Target: bacterial large ribosomal subunit protein bL21

Target sequence: MSENQQAIIRTGGRQFRVSTGSVLRVEKLPVEAGATVNFDVLLVGQGDTVKIGKPLVDGAKVEAKVVSHGRGPKLIVYKFRKRTNYRKKQGHRQAYTEVKITSITG

Starting minibinder sequence: QSKAELLREAIEEQIEEGNVELLKNMLEFIINQSKYSKNKRLVIELIEGAMEARDAYEVEFEEDVEELFARLQEIYDEHKALVAAEQ

Folding the sequences together gives this model.
């Protein structure tokens, strides 16, 4: 079932190629760990069947279980303008949700 | 509209928009599909769509994208040879 099934999903303004069992970090989702979520599907393939979205594949579903939430490493965003009167050092940690893909239907 | 036409249009859109991330994902999708599909003609069709989209533009792609297209060409040649041998 799952080994030859793949999809490209879209979430948080990014796109990911996934199979059942994939674990990935996506932009933070407003759901609790252990919850089930679904993602929009751009492409889905299984064996000899391929569906291509316009932009989404109608009827396709990629289901995932939320594993955890976290924040990435602190990224230092450094704006440097020696002559124009300011220099800012900004710390930014990207909030993420870790999910495990549990099924791809399409 | 054929799967090749649909895929070509989708890839063209990503080239025009500069969405390298999605472009790479689409090319990798095709490569992966080729590993599991028993339908060699479907794989050929998908690759033709991708190659037509690339050929529509005079664009210098990043090395990793160029490598993905090169891999598609290898798969294409292999599948064309397999289909020819079946005739």
């Amino acid at each position: 079932m799952s080994e030859n099934q793949q999809a490209i999903i879209r979430t948080g303004g990014r796109q990911f190629r996934v199979s059942t069992g994939s674990v990935l970090r996506v932009e933070k989702l407003p759901v609790e760990a252990g919850a089930t979520v679904n993602f929009d599907v751009l492409l889905v393939g299984q064996g000899d069947t391929v569906k291509i979205g316009k932009p989404l594949v109608d009827g396709a579903k990629v289901e995932a279980k939320v594993v955890s939430h976290g924040r990435g490493p602190k990224l230092i965003v450094y704006k440097f303008r020696k002559r124009t009167n300011y220099r800012k050092k900004q710390g930014h940690r990207q909030a993420y949700t870790e999910v495990k893909i549990t099924s791809i239907t399409g | 509209q054929s799967k090749a036409e649909l895929l070509r249009e989708a890839i063209e859109e990503q080239i025009e928009e500069g969405n390298v991330e999605l472009l790479k994902n689409m090319l990798e999708f095709i490569i992966n599909q080729s590993k599991y599909s028993k339908n060699k003609r479907l794989v050929i069709e998908l690759i033709e769509g991708a190659m037509e989209a690339r050929d529509a533009y005079e664009v210098e792609f990043e090395e990793d994208v160029e490598e993905l297209f090169a891999r598609l060409q290898e798969i294409y040649d292999e599948h064309k040879a397999l289909v020819a041998a079946e005739q």

All structures were computed, and each outcome came from comparing predicted interfaces rather than from measurement.

## Design 1: E66K

Under E66K, predicted affinity for the target went up, and this design became the parent. Binder position 66, in helix 4, made no consistent target contact with either charge, so the contacts did not explain the gain.

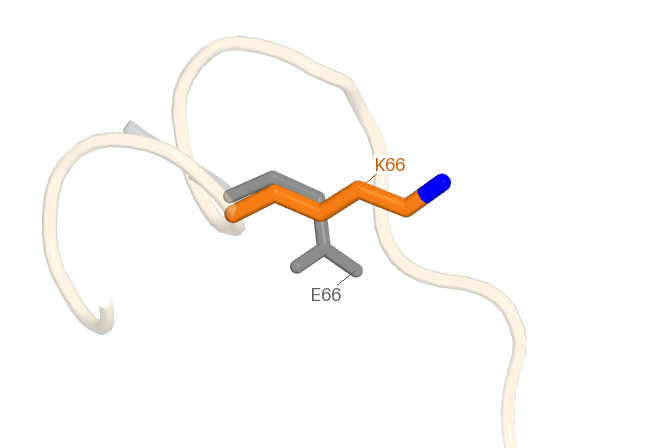
E66K, with the old side chain gray and the new one orange; target residues, blue in other close-ups, are too distant to appear. Throughout, dashed lines are the polar contacts of just the one model drawn; only those that persist from model to model count as bonds in the text.

## Design 2: A10G

Modelled binding under A10G was impaired, and the parent was kept. In helix 1, alanine had grazed target I52, whereas glycine made no lasting contact. That small loss, or glycine's tendency to loosen helices, may have been responsible.

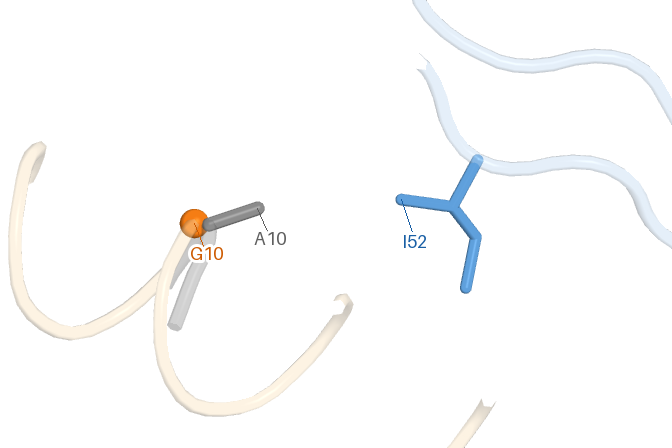
A10G beside target I52.

## Design 3: Q1H+A10E+K38R

When Q1H+A10E+K38R was introduced, binding was predicted to weaken greatly, and the set was dropped. The binder's first residue lost its hydrogen bond to target K54, E10 only brushed target I52, G53 and K54, and loop residue R38 kept the backbone hydrogen bond to target D48. No single substitution could be blamed.

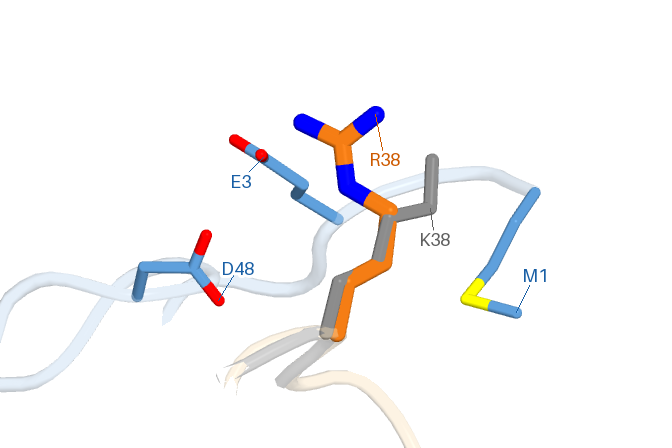
K38R with target M1, E3 and D48.

## Design 4: L7Y

Predicted engagement of the target by the L7Y variant waned sharply, so leucine stayed. It had only skimmed target I52 from helix 1, while tyrosine lay against target L43 and I52. However, binder N39 lost its backbone hydrogen bond to target D48, and binder L42 shifted from target D48 to V50. The bulky ring may have pushed the binder out of position.

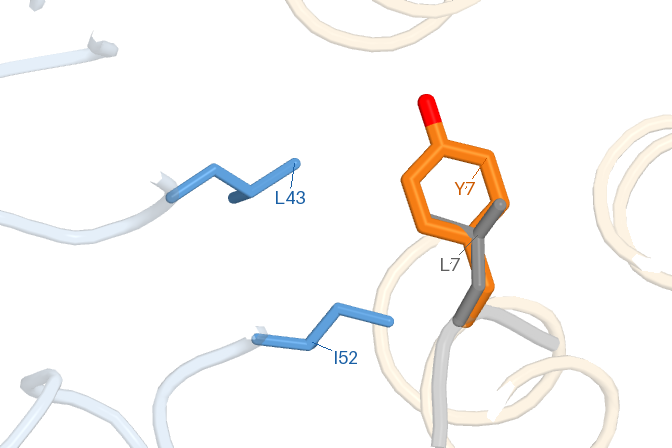
L7Y beside target L43 and I52.

## Design 5: F29Q

Under F29Q, predicted affinity fell steeply, and the parent stood. From helix 2, F29 had nestled among target Q6, I8, L43, V44, G45 and V50, with a backbone hydrogen bond to Q6. The variant could not be placed reliably on the target, probably because a polar amide was a poor match for this largely hydrophobic patch.

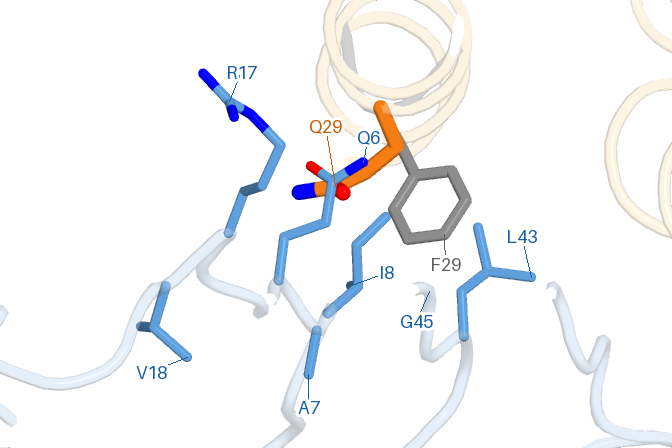
F29Q overlaid on the parent's pose, with target Q6, I8, L43 and neighbours.

## Design 6: N25Y+F29L+Q33S

Computed binding under N25Y+F29L+Q33S was severely impaired, and none of these helix 2 substitutions was kept. Alongside the F29 contacts, binder N25 had touched target I8 and hydrogen-bonded to the Q15 backbone, while binder Q33 had bonded to target Q6 and the G47 backbone. The variant had no dependable binding mode, and the individual effects could not be separated.

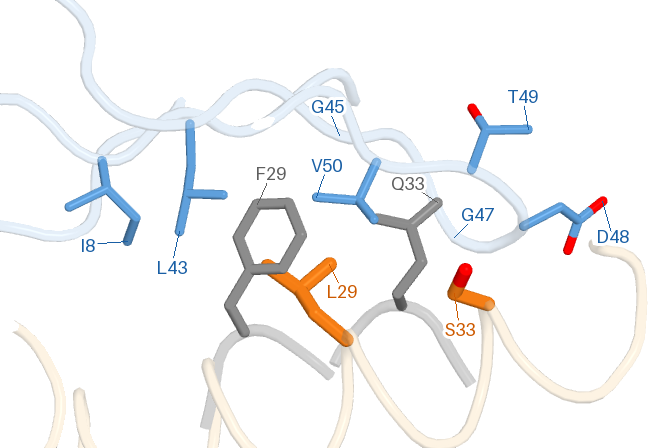
F29L+Q33S with target I8, L43, V50 and nearby residues.

## Design 7: Q33F

With Q33F in the binder, binding was predicted to improve, making this the new parent. Phenylalanine gave up the hydrogen bonds to target Q6 and G47 and rested against target D48 and V50. Binder N32 gained a hydrogen bond to the target E3 backbone, while binder F29 and L42 lost contact with target G45 and D48, respectively. Covering nonpolar surface around target V50 may have outweighed glutamine's polar bonds.

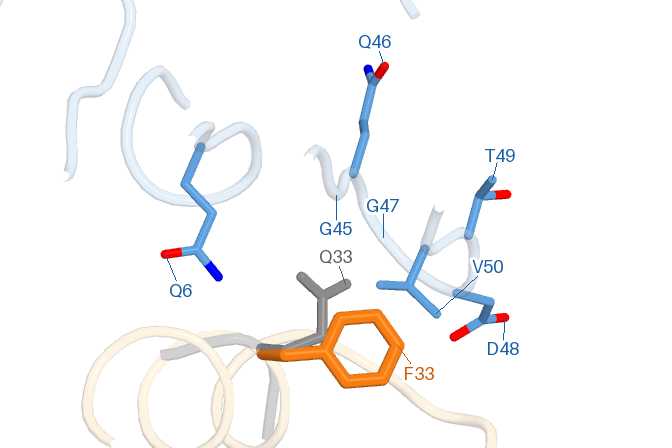
Q33F with target Q6 and G45 through V50.

## Design 8: K3I+L22F+F29W

Modelled engagement by the K3I+L22F+F29W variant dropped drastically, leaving the parent in place. Binder K3, in helix 1, had hydrogen-bonded to the target V50 backbone, and L22, in helix 2, had leaned on target Q15 and L42. No convincing complex emerged. Tryptophan may have been too large for the F29 site, but it was not tested alone.

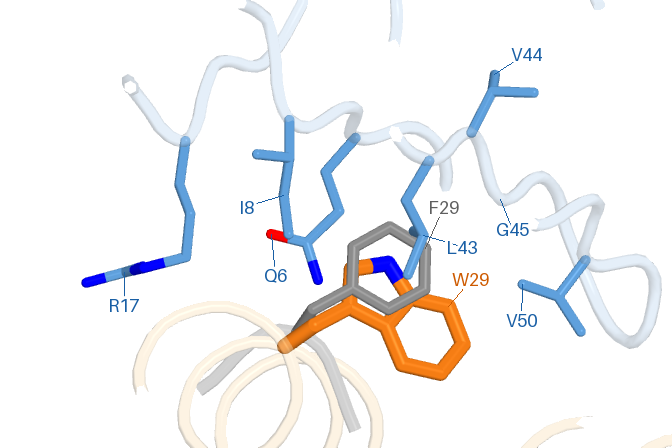
F29W among target residues including Q6, I8, L43 and V50.

## Design 9: M26Y

Under M26Y, expected affinity went down, and methionine was retained. Tyrosine preserved this helix 2 position's contact with target L43 and also reached target I8. However, binder N32 and Y36 lost hydrogen bonds to target E3, and binder K3 no longer lay against target V50. A rigid ring may have fitted less comfortably than flexible methionine.

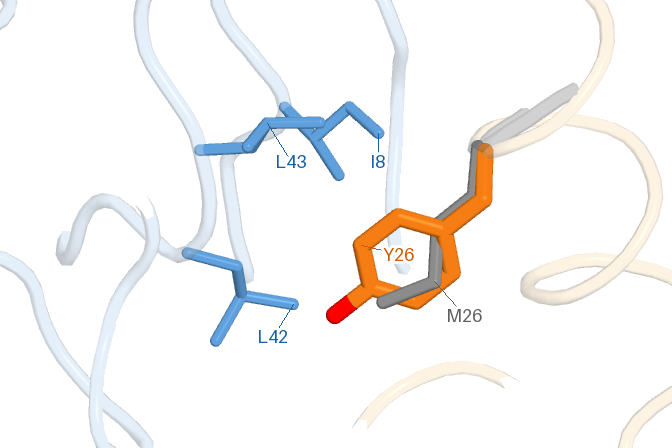
M26Y with target I8, L42 and L43.

## Design 10: E13R

Predicted binding under E13R was essentially preserved, and the parent did not change. Glutamate in helix 1 had made no stable target contact, and arginine only grazed target G53, K54 and P55. The hydrogen bonds to target E3 disappeared here too, suggesting that their loss alone explained little.

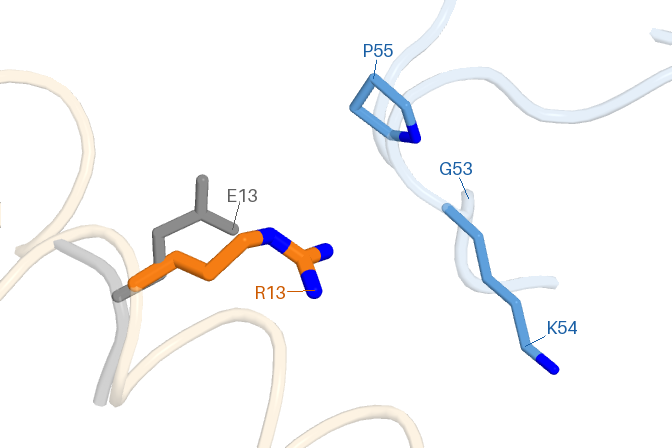
E13R near target G53, K54 and P55.

## Design 11: M26G

When M26G was introduced, binding was predicted to weaken greatly, and the substitution was discarded. Glycine lost the packing against target L43 and scarcely reached target I8. It probably left a gap and made helix 2 less stable. Together with M26Y, this suggested that the site suited a medium-sized hydrophobic side chain.

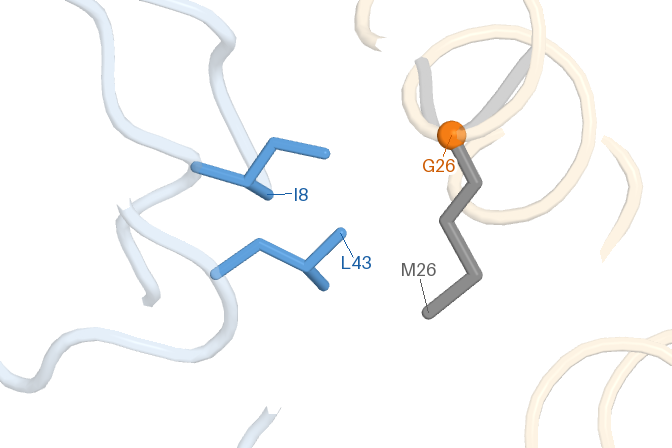
M26G beside target I8 and L43.

## Design 12: S37G

Computed engagement by the S37G variant waned, so serine stayed. In the loop after helix 2, it had hydrogen-bonded to target D48, whereas glycine merely brushed target G47 and D48. The hydroxyl likely helped hold the two loops together.

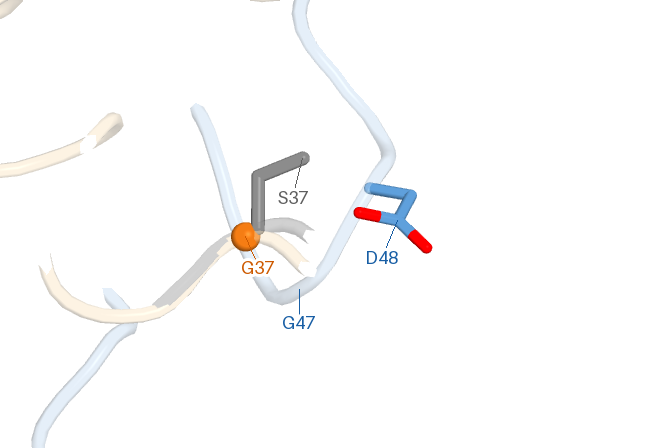
S37G beside target G47 and D48.

## Design 13: K3R+N19D+Y36I

Under K3R+N19D+Y36I, predicted affinity declined, and the parent was retained. Binder R3 lay against target V50 and I52 without lysine's hydrogen bond, and loop residue D19 lacked asparagine's bond to target Q15. At the end of helix 2, I36 contacted target N4 and G47 but no longer E3. The lost polar contacts may have mattered collectively.

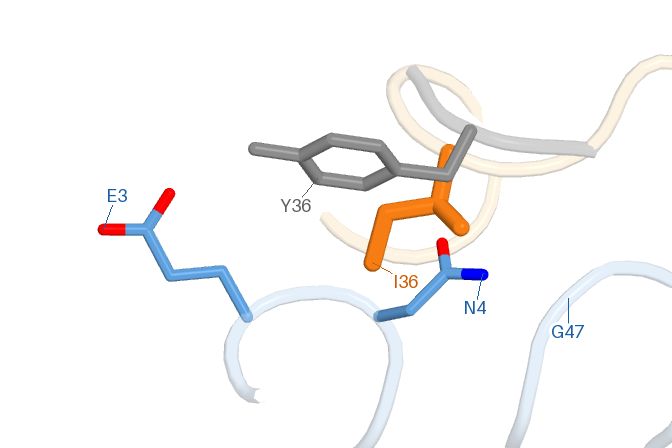
Y36I with target E3, N4 and G47.

## Design 14: K3A+F33Q+K66S

Modelled binding under K3A+F33Q+K66S was impaired, and the set was not carried forward. Binder A3 lost the hydrogen bond to the target V50 backbone, binder Q33 recovered its bonds to target Q6 and G47, and binder position 66 remained off the interface. The result agreed with the earlier preference for F33, though that reversal was not isolated here.

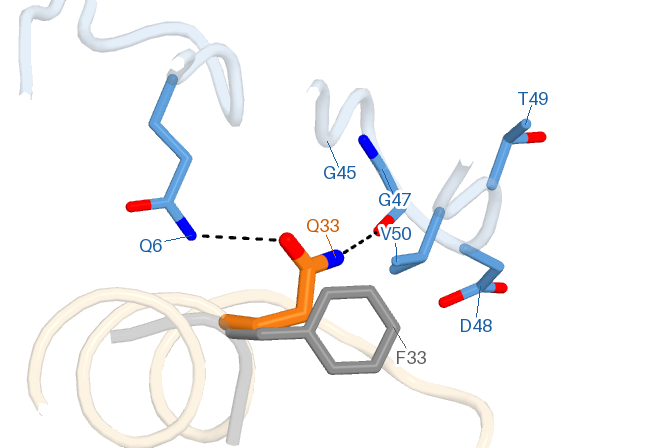
F33Q with target Q6, G47, D48, V50 and neighbours.

## Design 15: N19S+F29S+N39Y

With N19S+F29S+N39Y in the binder, binding was expected to be far weaker, and the parent stood. Binder loop residues N19 and N39 had hydrogen-bonded to target Q15 and D48, respectively, the latter through backbone. The variant had no trustworthy placement. Losing the F29 ring was a plausible cause, given F29Q, but the loop substitutions may have contributed.

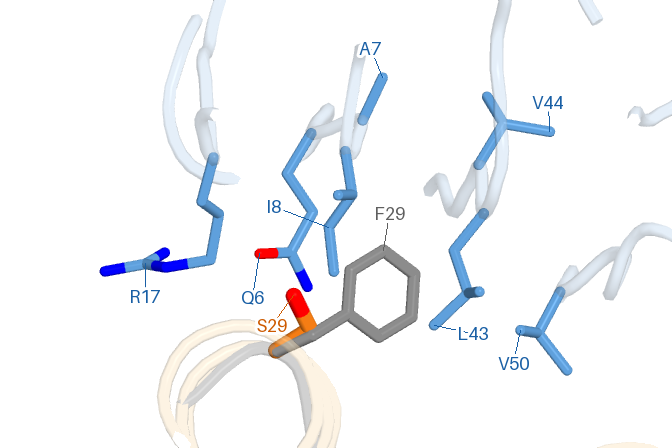
F29S overlaid on the parent's pose, with target Q6, I8, L43, V50 and neighbours.

## Design 16: E13R+N25L+N32E

Predicted engagement by the E13R+N25L+N32E variant intensified, and it became the parent. Binder R13 now hydrogen-bonded to the target G53 backbone. In helix 2, L25 traded asparagine's contact with target I8 and bond to target Q15 for packing against target Q15 and F16. Binder E32 stayed against target Q6 but lost the hydrogen bonds to it and to target E3, and binder E28 lost its salt bridge with target R17.

Since E13R alone had changed little, leucine's nonpolar contact was a possible source of the gain, but N32E or the combination could also have accounted for it.

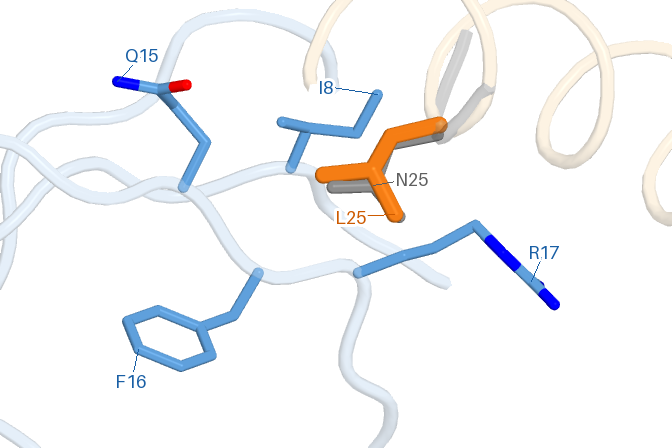
N25L with target I8, Q15, F16 and R17.

## Design 17: K3R+L25Q+F29E

Under K3R+L25Q+F29E, computed affinity plunged, and the set was dropped. It replaced binder residues that had held target V50, F16 and the patch around I8, and no reliable complex was found. Burying a charge at binder position 29 would likely be costly, although its share of the loss was unknown.

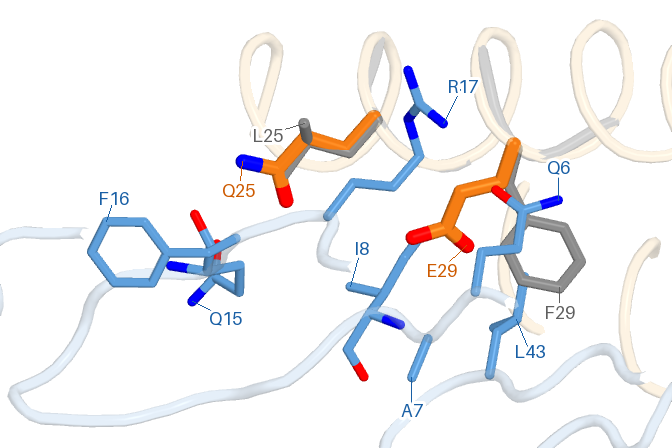
L25Q+F29E overlaid on the parent's pose, with target I8, Q15, F16, L43 and neighbours.

## Design 18: F29N

Predicted binding under F29N was severely impaired, and phenylalanine was kept. Without the ring against target I8, L43 and V50, the binder's position became uncertain. As with glutamine, a polar amide apparently could not replace that hydrophobic bulk.

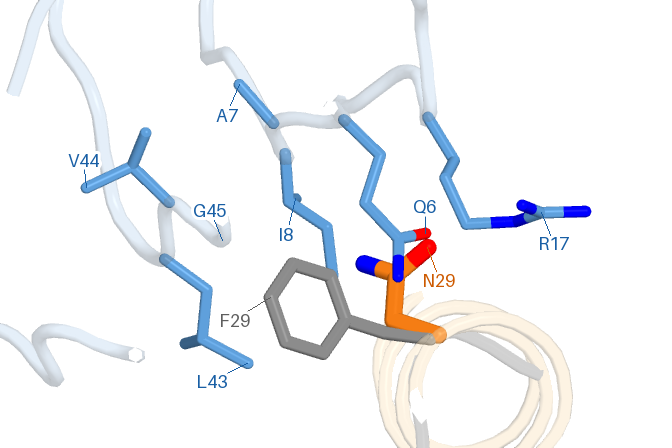
F29N overlaid on the parent's pose, with target Q6, I8, L43 and neighbours.

## The best design and what the target favored

Design 16 was the best overall. It carried E13R+N25L+N32E+Q33F+E66K and was predicted to bind far better than the starting binder, with a confidently modelled interface.

Final sequence: QSKAELLREAIERQIEEGNVELLKLMLEFIIEFSKYSKNKRLVIELIEGAMEARDAYEVEFEEDVKELFARLQEIYDEHKALVAAEQ

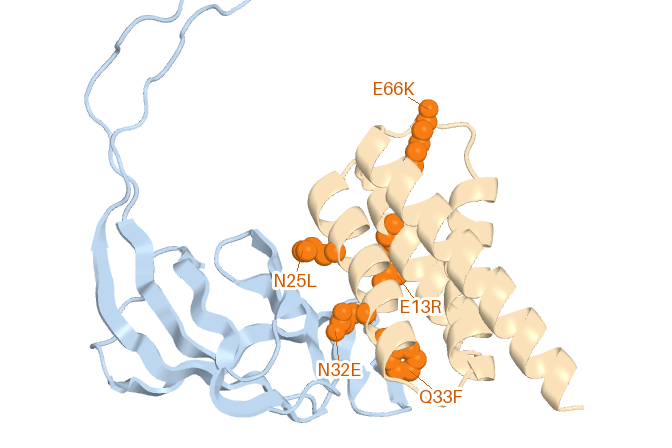
The final complex, with the target pale blue, the binder pale orange and side chains that differ from the start as orange spheres.

The predictions favored a binder that laid a hydrophobic face of helix 2 across the target's strands. Binder F29 was central, covering the patch around target I8, L43 and V50. Around it, the preferred binder residues were methionine at 26 against target L43, phenylalanine at 33 against target V50 and, less certainly, leucine at 25 against target F16. At the edges, the predictions favored a hydrogen-bonding serine at binder position 37 facing target D48. The best design also kept binder K3 bonded to the target V50 backbone and binder E21 paired with target R14, though neither was tested alone. Lysine at binder position 66 helped without an evident contact.

The predictions argued most strongly against replacing binder F29, with polar amides the clearest cases. They also disfavored glycine at binder positions 10, 26 and 37, and tyrosine at 7 and 26, where a larger side chain added local contact yet weakened predicted binding.